Changing a minibinder against an AbiEii/AbiGii toxin family protein

The target, a bacterial nucleotidyl transferase of this family: MTEYTRPATWEDVKLLATLLARHGVAWALIGGYAVGAHGFVRFSEDVDILVDPSPENARRWIAALSELPDGAARELEGEDDVFEREGQYAIRVNDEFTVDVMPAAGGHGWSELSRFIEEREIDDVCLPVLGLEGLLLTKEGGRDKDRADARVLRSALERLRGGRDRGSD

The starting binder, 78 residues long: GRIEFNFERRNYRFTLTIDRDGDERDAFVTVSKIDDDDDDDDDDYYYYFDLEDEDDNGNILEYFYEVMKKILSYLERR

A model of the two together, with the target as the first chain:
Amino acid sequence: MTEYTRPATWEDVKLLATLLARHGVAWALIGGYAVGAHGFVRFSEDVDILVDPSPENARRWIAALSELPDGAARELEGEDDVFEREGQYAIRVNDEFTVDVMPAAGGHGWSELSRFIEEREIDDVCLPVLGLEGLLLTKEGGRDKDRADARVLRSALERLRGGRDRGSD
Amino acid sequence: GRIEFNFERRNYRFTLTIDRDGDERDAFVTVSKIDDDDDDDDDDYYYYFDLEDEDDNGNILEYFYEVMKKILSYLERR
């Protein structure tokens, strides 16, 4: 079958955040769009989200994602626990745009990463975004794009630690 | 639309793909080897399974797990 999916946009991220909030999902934006939410220019085709892997939260994000235009996530309705089995690390929902749903990133799970979640405002939409320190943890892989993102994130953290010195205070 | 379930087990990555085209639903499993240290010259292995066209979604994941175990046994035979 020919896949019909386009690169995501910030409008898609805002729609997704609105749907997830409406359904009470425990989640955070991660990946390329989260790097972008911290003010860096970063192209990303997919929207990556970190979720609490509990079955109750899974029912909630499945319901939320099922409202996306193609309804792709409806295939998951009725599943008991999509992250219960050892080794399950991602579910990719290919709707008009792609959402990657993950219970962990960079070897760090929800319970560890959730303490780094920050509320950020994009235009008139507030959404949970993994903070810079949390994002850096998720980039501990050896892949080229992980290293590029890690450099940007480290530079940002260095500016914040010494950033009050941009005007000497 | 398309759903992909991504599993890593031992040295292999398994992806269950469910493709819906109207009322028709196709599902298949792809397998690749993860370990970069193995000097693995094998290409990725691809398996196609025509899942029953049922509304019982629990069957598709249980069937996938059975298939995954069979593939792992075959691959580990050496």
């Amino acid at each position: 079958m020919t896949e019909y999916t386009r690169p995501a946009t910030w409008e898609d991220v805002k729609l997704l955040a609105t749907l997830l909030a409406r359904h009470g999902v425990a989640w955070a934006l991660i990946g390329g769009y989260a790097v972008g939410a911290h003010g860096f220019v970063r192209f990303s085709e997919d929207v990556d989200i970190l979720v609490d892997p509990s079955p109750e939260n899974a029912r909630r994000w499945i319901a939320a994602l099922s409202e996306l235009p193609d309804g792709a996530a409806r295939e998951l309705e009725g599943e008991d626990d999509v992250f219960e089995r050892e080794g399950q690390y991602a579910i990719r929902v290919n709707d008009e745009f792609t959402v990657d749903v993950m219970p962990a990133a960079g070897g760090h799970g929800w319970s560890e990463l959730s303490r780094f979640i920050e509320e950020r405002e994009i235009d008139d939409v507030c959404l949970p975004v993994l903070g810079l320190e949390g994002l850096l943890l998720t980039k501990e892989g050896g892949r080229d794009k992980d290293r590029a993102d890690a450099r940007v994130l480290r530079s940002a953290l260095e500016r914040l630690r010494g950033g009050r010195d941009r005007g000497s205070d | 639309g398309r759903i992909e379930f991504n599993f890593e087990r031992r040295n292999y990555r398994f992806t269950l793909t469910i493709d819906r085209d109207g009322d028709e639903r196709d599902a298949f499993v792809t397998v690749s080897k993860i370990d970069d240290d193995d000097d693995d010259d094998d290409d990725d292995y691809y398996y196609y399974f025509d899942l029953e066209d049922e509304d019982d979604n629990g069957n598709i994941l249980e069937y996938f797990y059975e298939v995954m175990k069979k593939i792992l046994s075959y691959l580990e035979r050496r």

The target site comprises a strand (Tyr89 to Asn94), a helix bearing Ala72, Glu75 and Leu76, and the loop between them. The binder's first strand pairs with the target's strand, while its helix meets Arg85 in the loop.

All structures and effects on binding here come from computation, not experiment. Each step changes the incumbent, the best binder so far, and is compared with it. Contact partners are target residues throughout.

1. Problem: Ile3 nestles against Ala72, Glu75, Leu76 and Val93, and Arg20 forms a salt bridge with Glu75. What does I3V+R20I do? Solution: It gives a far poorer predicted binder and is dropped. The model cannot place it reliably, so its contacts are unknown. Lost hydrophobic bulk, lost charge pairing or both could be responsible.

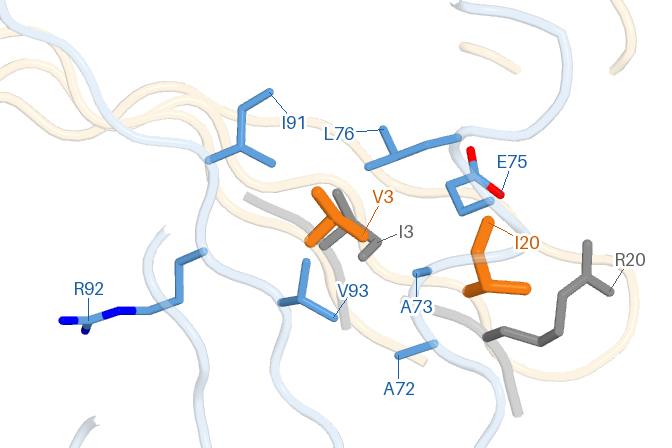
I3V+R20I near target Ala72, Glu75, Leu76 and Val93, with old side chains gray, new ones orange and target residues blue. Here and below, any dashes link polar atoms that lie close in one sampled model; a bond that most other predictions lack is treated as absent in the text.

2. Problem: Glu8 makes a backbone hydrogen bond with Gly87 and leans on Tyr89. How does the charge reversal E8K fare? Solution: Computed binding goes up, and the change is kept. Lys8 makes the same contacts, so they do not explain the gain. A positive charge may suit this largely acidic site better.

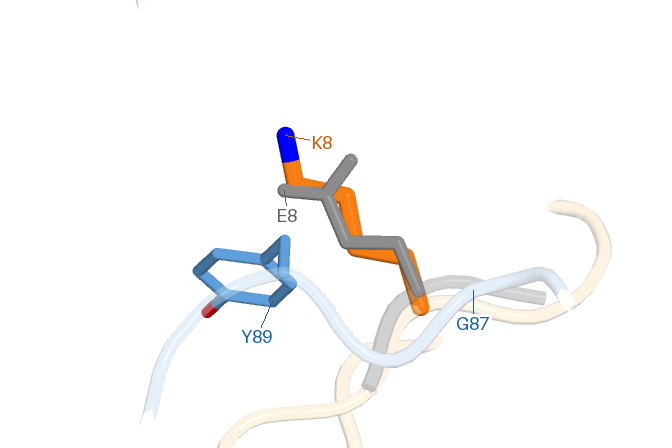
E8K beside target Gly87 and Tyr89.

3. Problem: Gly1 grazes Ala72 and Asn94, and Glu62 pairs with Arg85. What follows from G1S+E62D? Solution: The prediction hardly moves, and the incumbent stays. Ser1 rests on Ala72, Asp62 keeps the salt bridge, and the binder's Leu61 reaches Arg85. Either acid apparently serves at position 62.

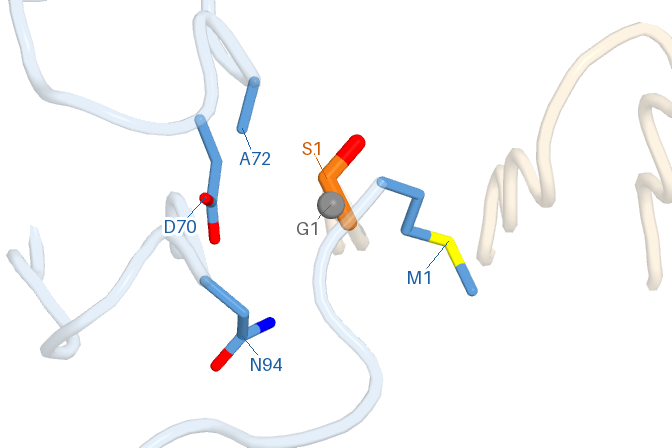
G1S near target Ala72 and Asn94.

4. Problem: Asn6 lies against Tyr89 and Ala90, hydrogen bonding to their backbone and that of Gln88. Phe7 touches Arg85 through Gln88, and Glu62 pairs with Arg85. What about N6F+F7Y+E62D? Solution: The variant comes out ahead in the prediction and becomes the incumbent. Phe6 loses the Gln88 bond but keeps the strand pairing and reaches Arg92. Tyr7 touches Gly87 and Gln88, and Asp62 holds the salt bridge. A ring covering more of the target's strand plausibly helps, though no change is tested alone.

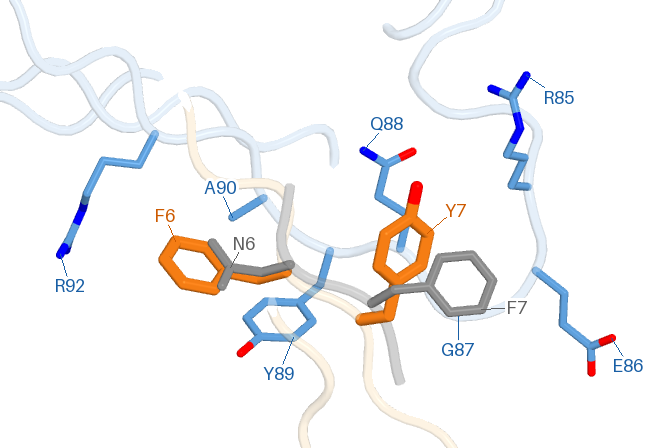
N6F+F7Y along target residues Arg85 to Ala90 and Arg92.

5. Problem: Asp21 only brushes Thr2. Does D21R matter? Solution: Computed binding is about level, so the change is left out. Arg21 finds no lasting partner, and the binder's Asp39 loses a contact with Arg143. Charge at this fringe seems to count for little.

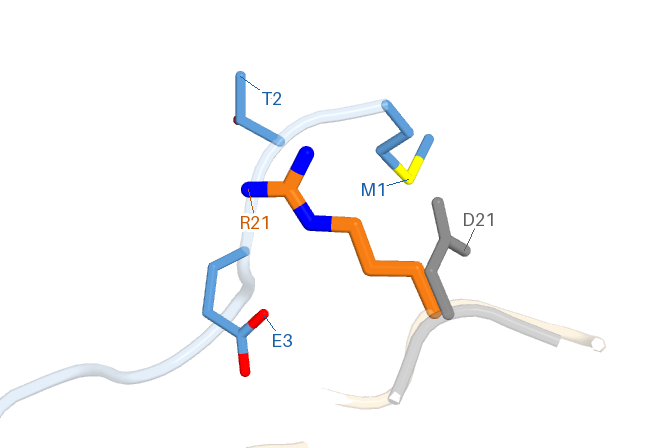
D21R near target Met1, Thr2 and Glu3.

6. Problem: Arg9 skims Glu86 and Gly87, while Thr15 has no regular partner. How does R9L+T15V compare? Solution: It is a better predicted binder, and both changes carry forward. Leu9 settles against Glu86, Val15 stays out of contact, and the binder's Arg2 gains Tyr4. Closer loop contact may help, as may valine's preference for strands, but their shares cannot be separated.

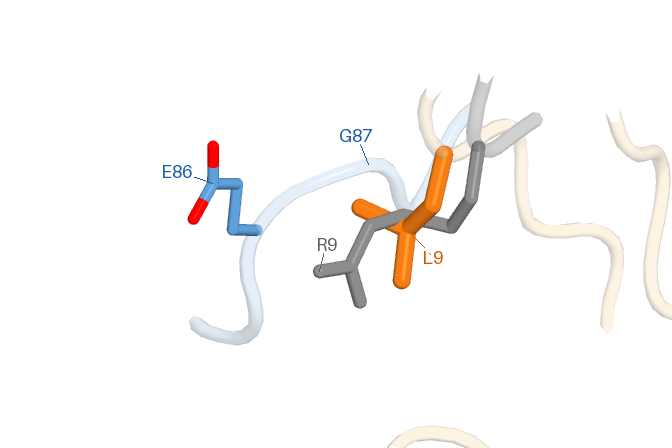
R9L beside target Glu86 and Gly87.

7. Problem: Arg25 forms a salt bridge with Glu75, and Tyr63 makes no sustained target contact. What comes of R25Q+Y63N? Solution: Computed binding goes down, and the pair is discarded. Gln25 offers Glu75 only a neutral hydrogen bond, and Asn63 remains uninvolved. The lost charge may matter, but asparagine could also unsettle the binder's helix.

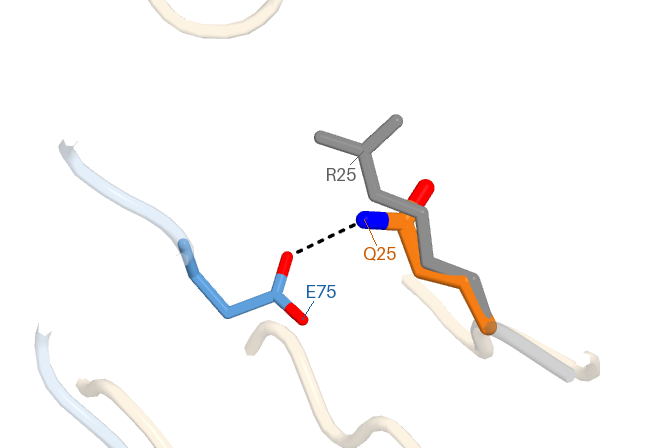
R25Q facing target Glu75.

8. Problem: Ile3 now sits against Ala72 and Val93. What happens with I3W? Solution: The variant scores far below the incumbent and is rejected. Trp3 hydrogen bonds to the Ala72 backbone and touches Ala72, Ala73, Glu75, Leu76, Ile91 and Val93, while the binder's Ile18 loses Glu75. The ring is probably too bulky for this space between helix and strand. More contacts need not mean a better fit.

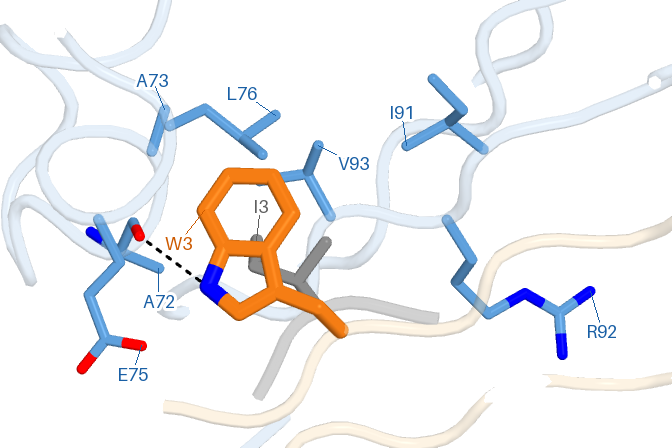
I3W among target Ala72, Ala73, Glu75, Leu76, Ile91 and Val93.

9. Problem: Phe5 rests on Leu76 and Ile91. What is the effect of F5L? Solution: The two designs roughly tie in the prediction, so Phe5 remains. Leu5 keeps Ile91 and trades Leu76 for Gln88. This hydrophobic patch does not appear to need a ring.

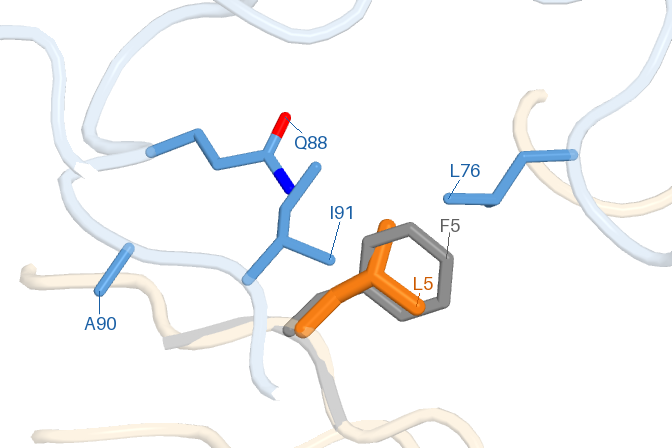
F5L near target Leu76, Gln88 and Ile91.

10. Problem: Lys8 bonds to the Gly87 backbone and touches Tyr89, Arg13 grazes Tyr89, and Arg20 pairs with Glu75. Where does K8F+R13K+R20H land? Solution: It is expected to be a weaker binder and is set aside. Phe8 and Lys13 preserve their predecessors' contacts, but His20 reduces the salt bridge to a hydrogen bond. Losing positive charge at position 20, position 8 or both is a plausible cause.

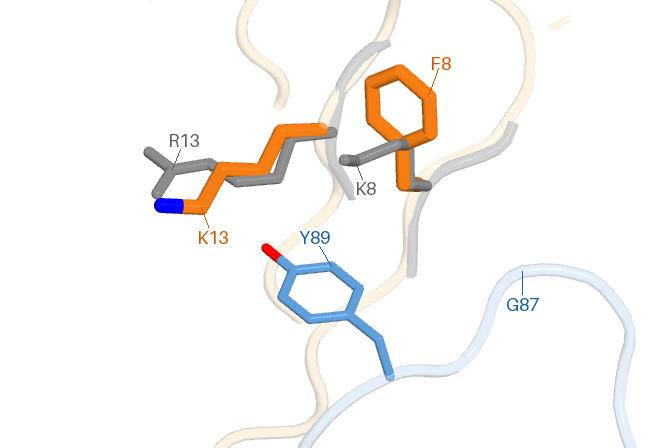
K8F+R13K near target Gly87 and Tyr89.

11. Problem: Phe5 covers Leu76 and Ile91, while Asn57 lies in a loop without lasting target contact. What does F5L+N57S bring? Solution: Predicted binding is essentially unchanged, and neither change is adopted. Leu5 touches only Ile91, and Ser57 finds no partner. As in step 9, leucine seems adequate.

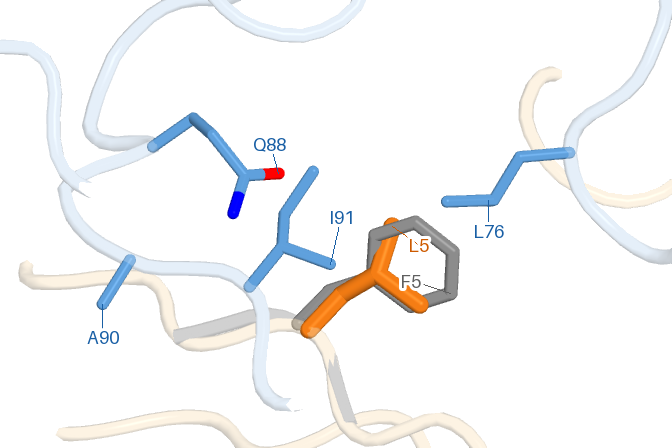
F5L near target Leu76, Ala90 and Ile91.

12. Problem: Neither Val31, in the third strand, nor Asp43, in a loop, keeps contact with the target. What might V31A+D43A do? Solution: The variant scores above the incumbent and replaces it. Neither alanine engages the target, but the binder's Asn59 gains a hydrogen bond to Asp81. The effect is presumably indirect, perhaps through the binder's fold or its reduced negative charge.

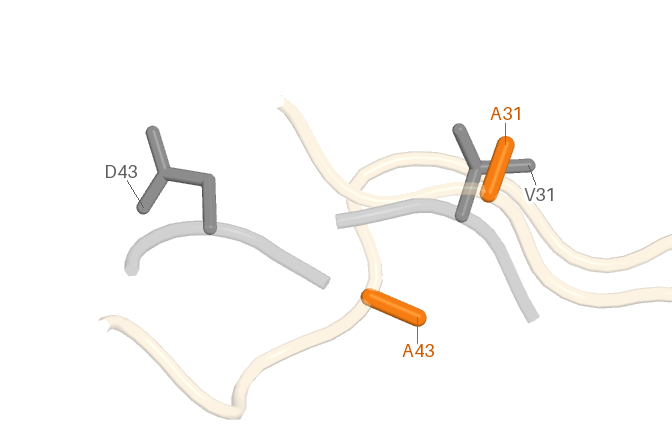
V31A+D43A, with no target residue close enough to be drawn.

13. Problem: Asn59 hydrogen bonds to Asp81. How does N59S perform? Solution: It makes little difference to the prediction and is not kept. Ser59 gives up that bond and only skims Glu79 and Arg85. The bond therefore seems dispensable, and is unlikely to explain step 12 by itself.

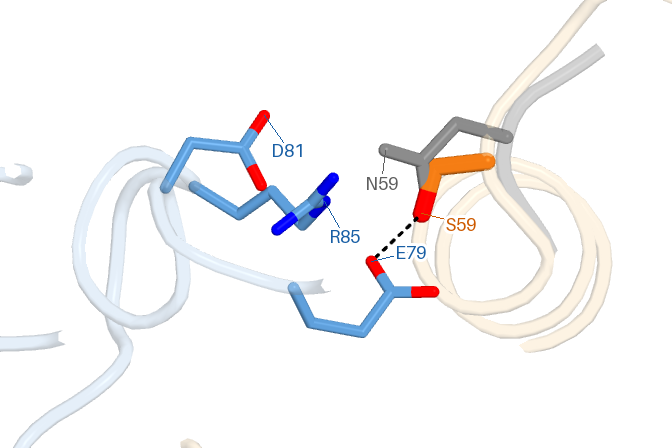
N59S near target Glu79, Asp81 and Arg85.

14. Problem: Asp21 and Asp26 both lack a regular target partner. What about D21R+D26T? Solution: Computed binding holds roughly steady, and the incumbent stands. Neither new residue engages, and the binder's Asn59 loses its bond to Asp81. Evidently, removing negative charge does not help everywhere.

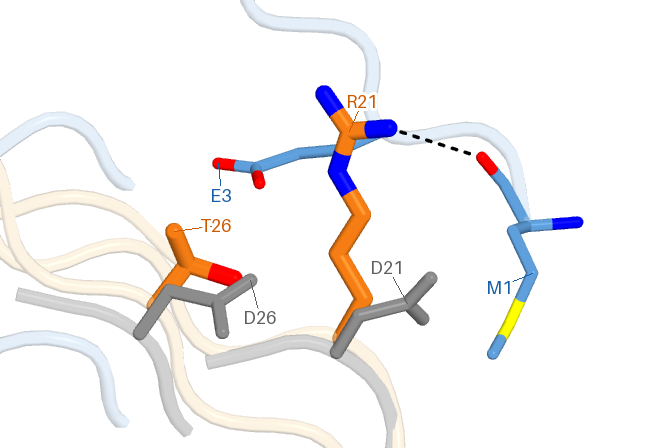
D21R+D26T near target Met1 and Glu3.

15. Problem: Asn59 bonds to Asp81, and Met68 sits in the helix without lasting target contact. What results from N59S+M68Q? Solution: The pair comes out behind in the prediction and is dropped. Ser59 bonds to Glu79, Gln68 has no partner, and the binder's Tyr65 loses its hydrogen bond to the Glu86 backbone. Since N59S alone is neutral, M68Q is the likelier cause, perhaps because a polar residue weakens the helix's seating in the binder.

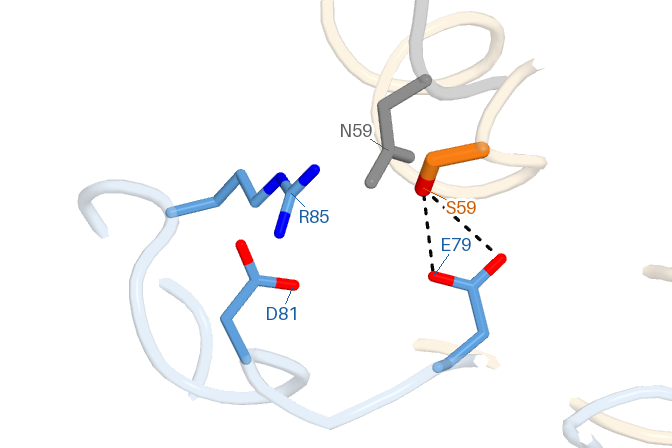
N59S beside target Glu79, Asp81 and Arg85.

16. Problem: Asn59 has the same Asp81 bond, and Tyr63 stays clear of the target. How does N59S+Y63N turn out? Solution: It is a poorer predicted binder, so the incumbent remains. Ser59 bonds to Glu79, Asn63 makes no contact, and the binder's Tyr65 again loses its Glu86 bond. Suspicion falls on Y63N, as asparagine suits helices poorly. It also appears in step 7, so that loss cannot be pinned on R25Q.

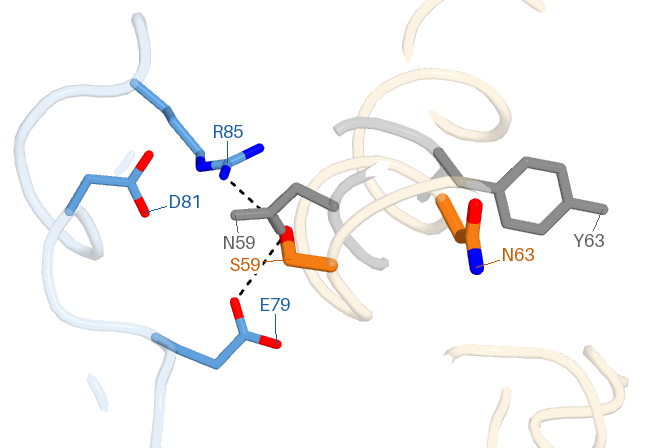
N59S+Y63N, with target Glu79, Asp81 and Arg85.

17. Problem: Phe6 pairs with the backbone of Tyr89 and Ala90 and touches both residues and Arg92, while Arg20 bridges to Glu75. What does F6L+R20L do? Solution: Computed binding goes down, and the pair is rejected. Leu6 keeps the strand pairing but no longer reaches Arg92. Leu20 lies against Ala72 and Glu75 without a salt bridge. Either loss could matter, and new contacts at the edges evidently do not compensate.

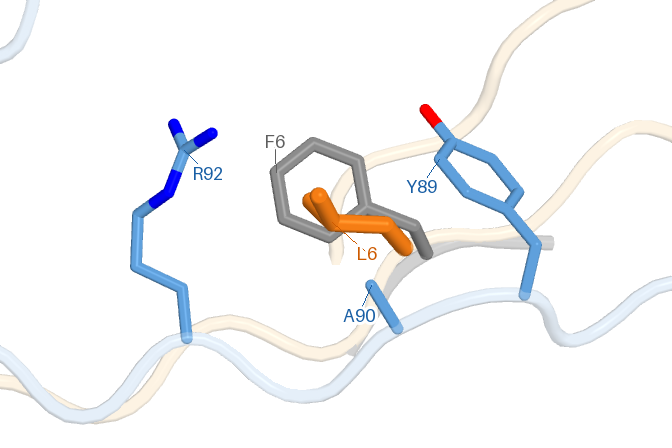
F6L over target Tyr89, Ala90 and Arg92.

The best design comes from step 12 and carries N6F+F7Y+E8K+R9L+T15V+V31A+D43A+E62D. It is a far better predicted binder than the start, with a confidently modelled interface.

Its sequence: GRIEFFYKLRNYRFVLTIDRDGDERDAFVTASKIDDDDDDDDADYYYYFDLEDEDDNGNILDYFYEVMKKILSYLERR

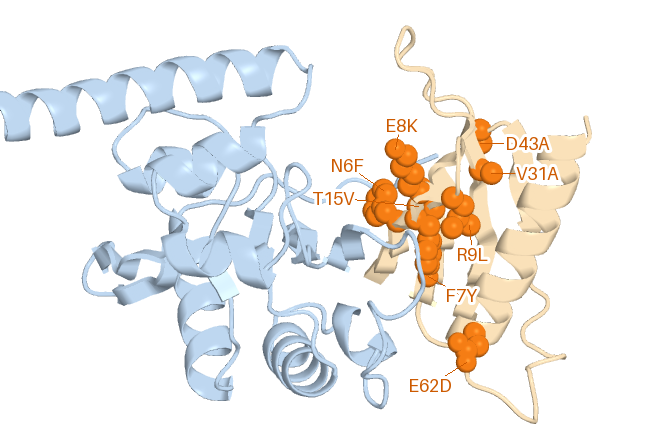
The final complex, with the target pale blue, the binder pale orange and side chains that differ from the start as orange spheres.

The predictions favor a binder whose positions 2, 4, 6 and 8 pair by backbone bonds with the target's Asn94, Arg92, Ala90, Tyr89 and Gly87. Along that strand they favor isoleucine rather than tryptophan at position 3, phenylalanine or leucine at 5, and lysine over glutamate at 8. Phe6, Tyr7 and Leu9 also belong to favored combinations, though none is tested alone.

Beside the strand, the favored design sets Arg20 and Arg25 against the target's Glu75, and Leu61, Tyr65 and an acid at position 62 against its Arg85. Every replacement of Arg20 accompanies a predicted loss, always alongside other changes. The predictions thus argue against overfilling position 3, giving up the charge pairs with Glu75, or putting small or polar amides in place of the binder's Tyr63 and Met68, which may support the interface without touching the target.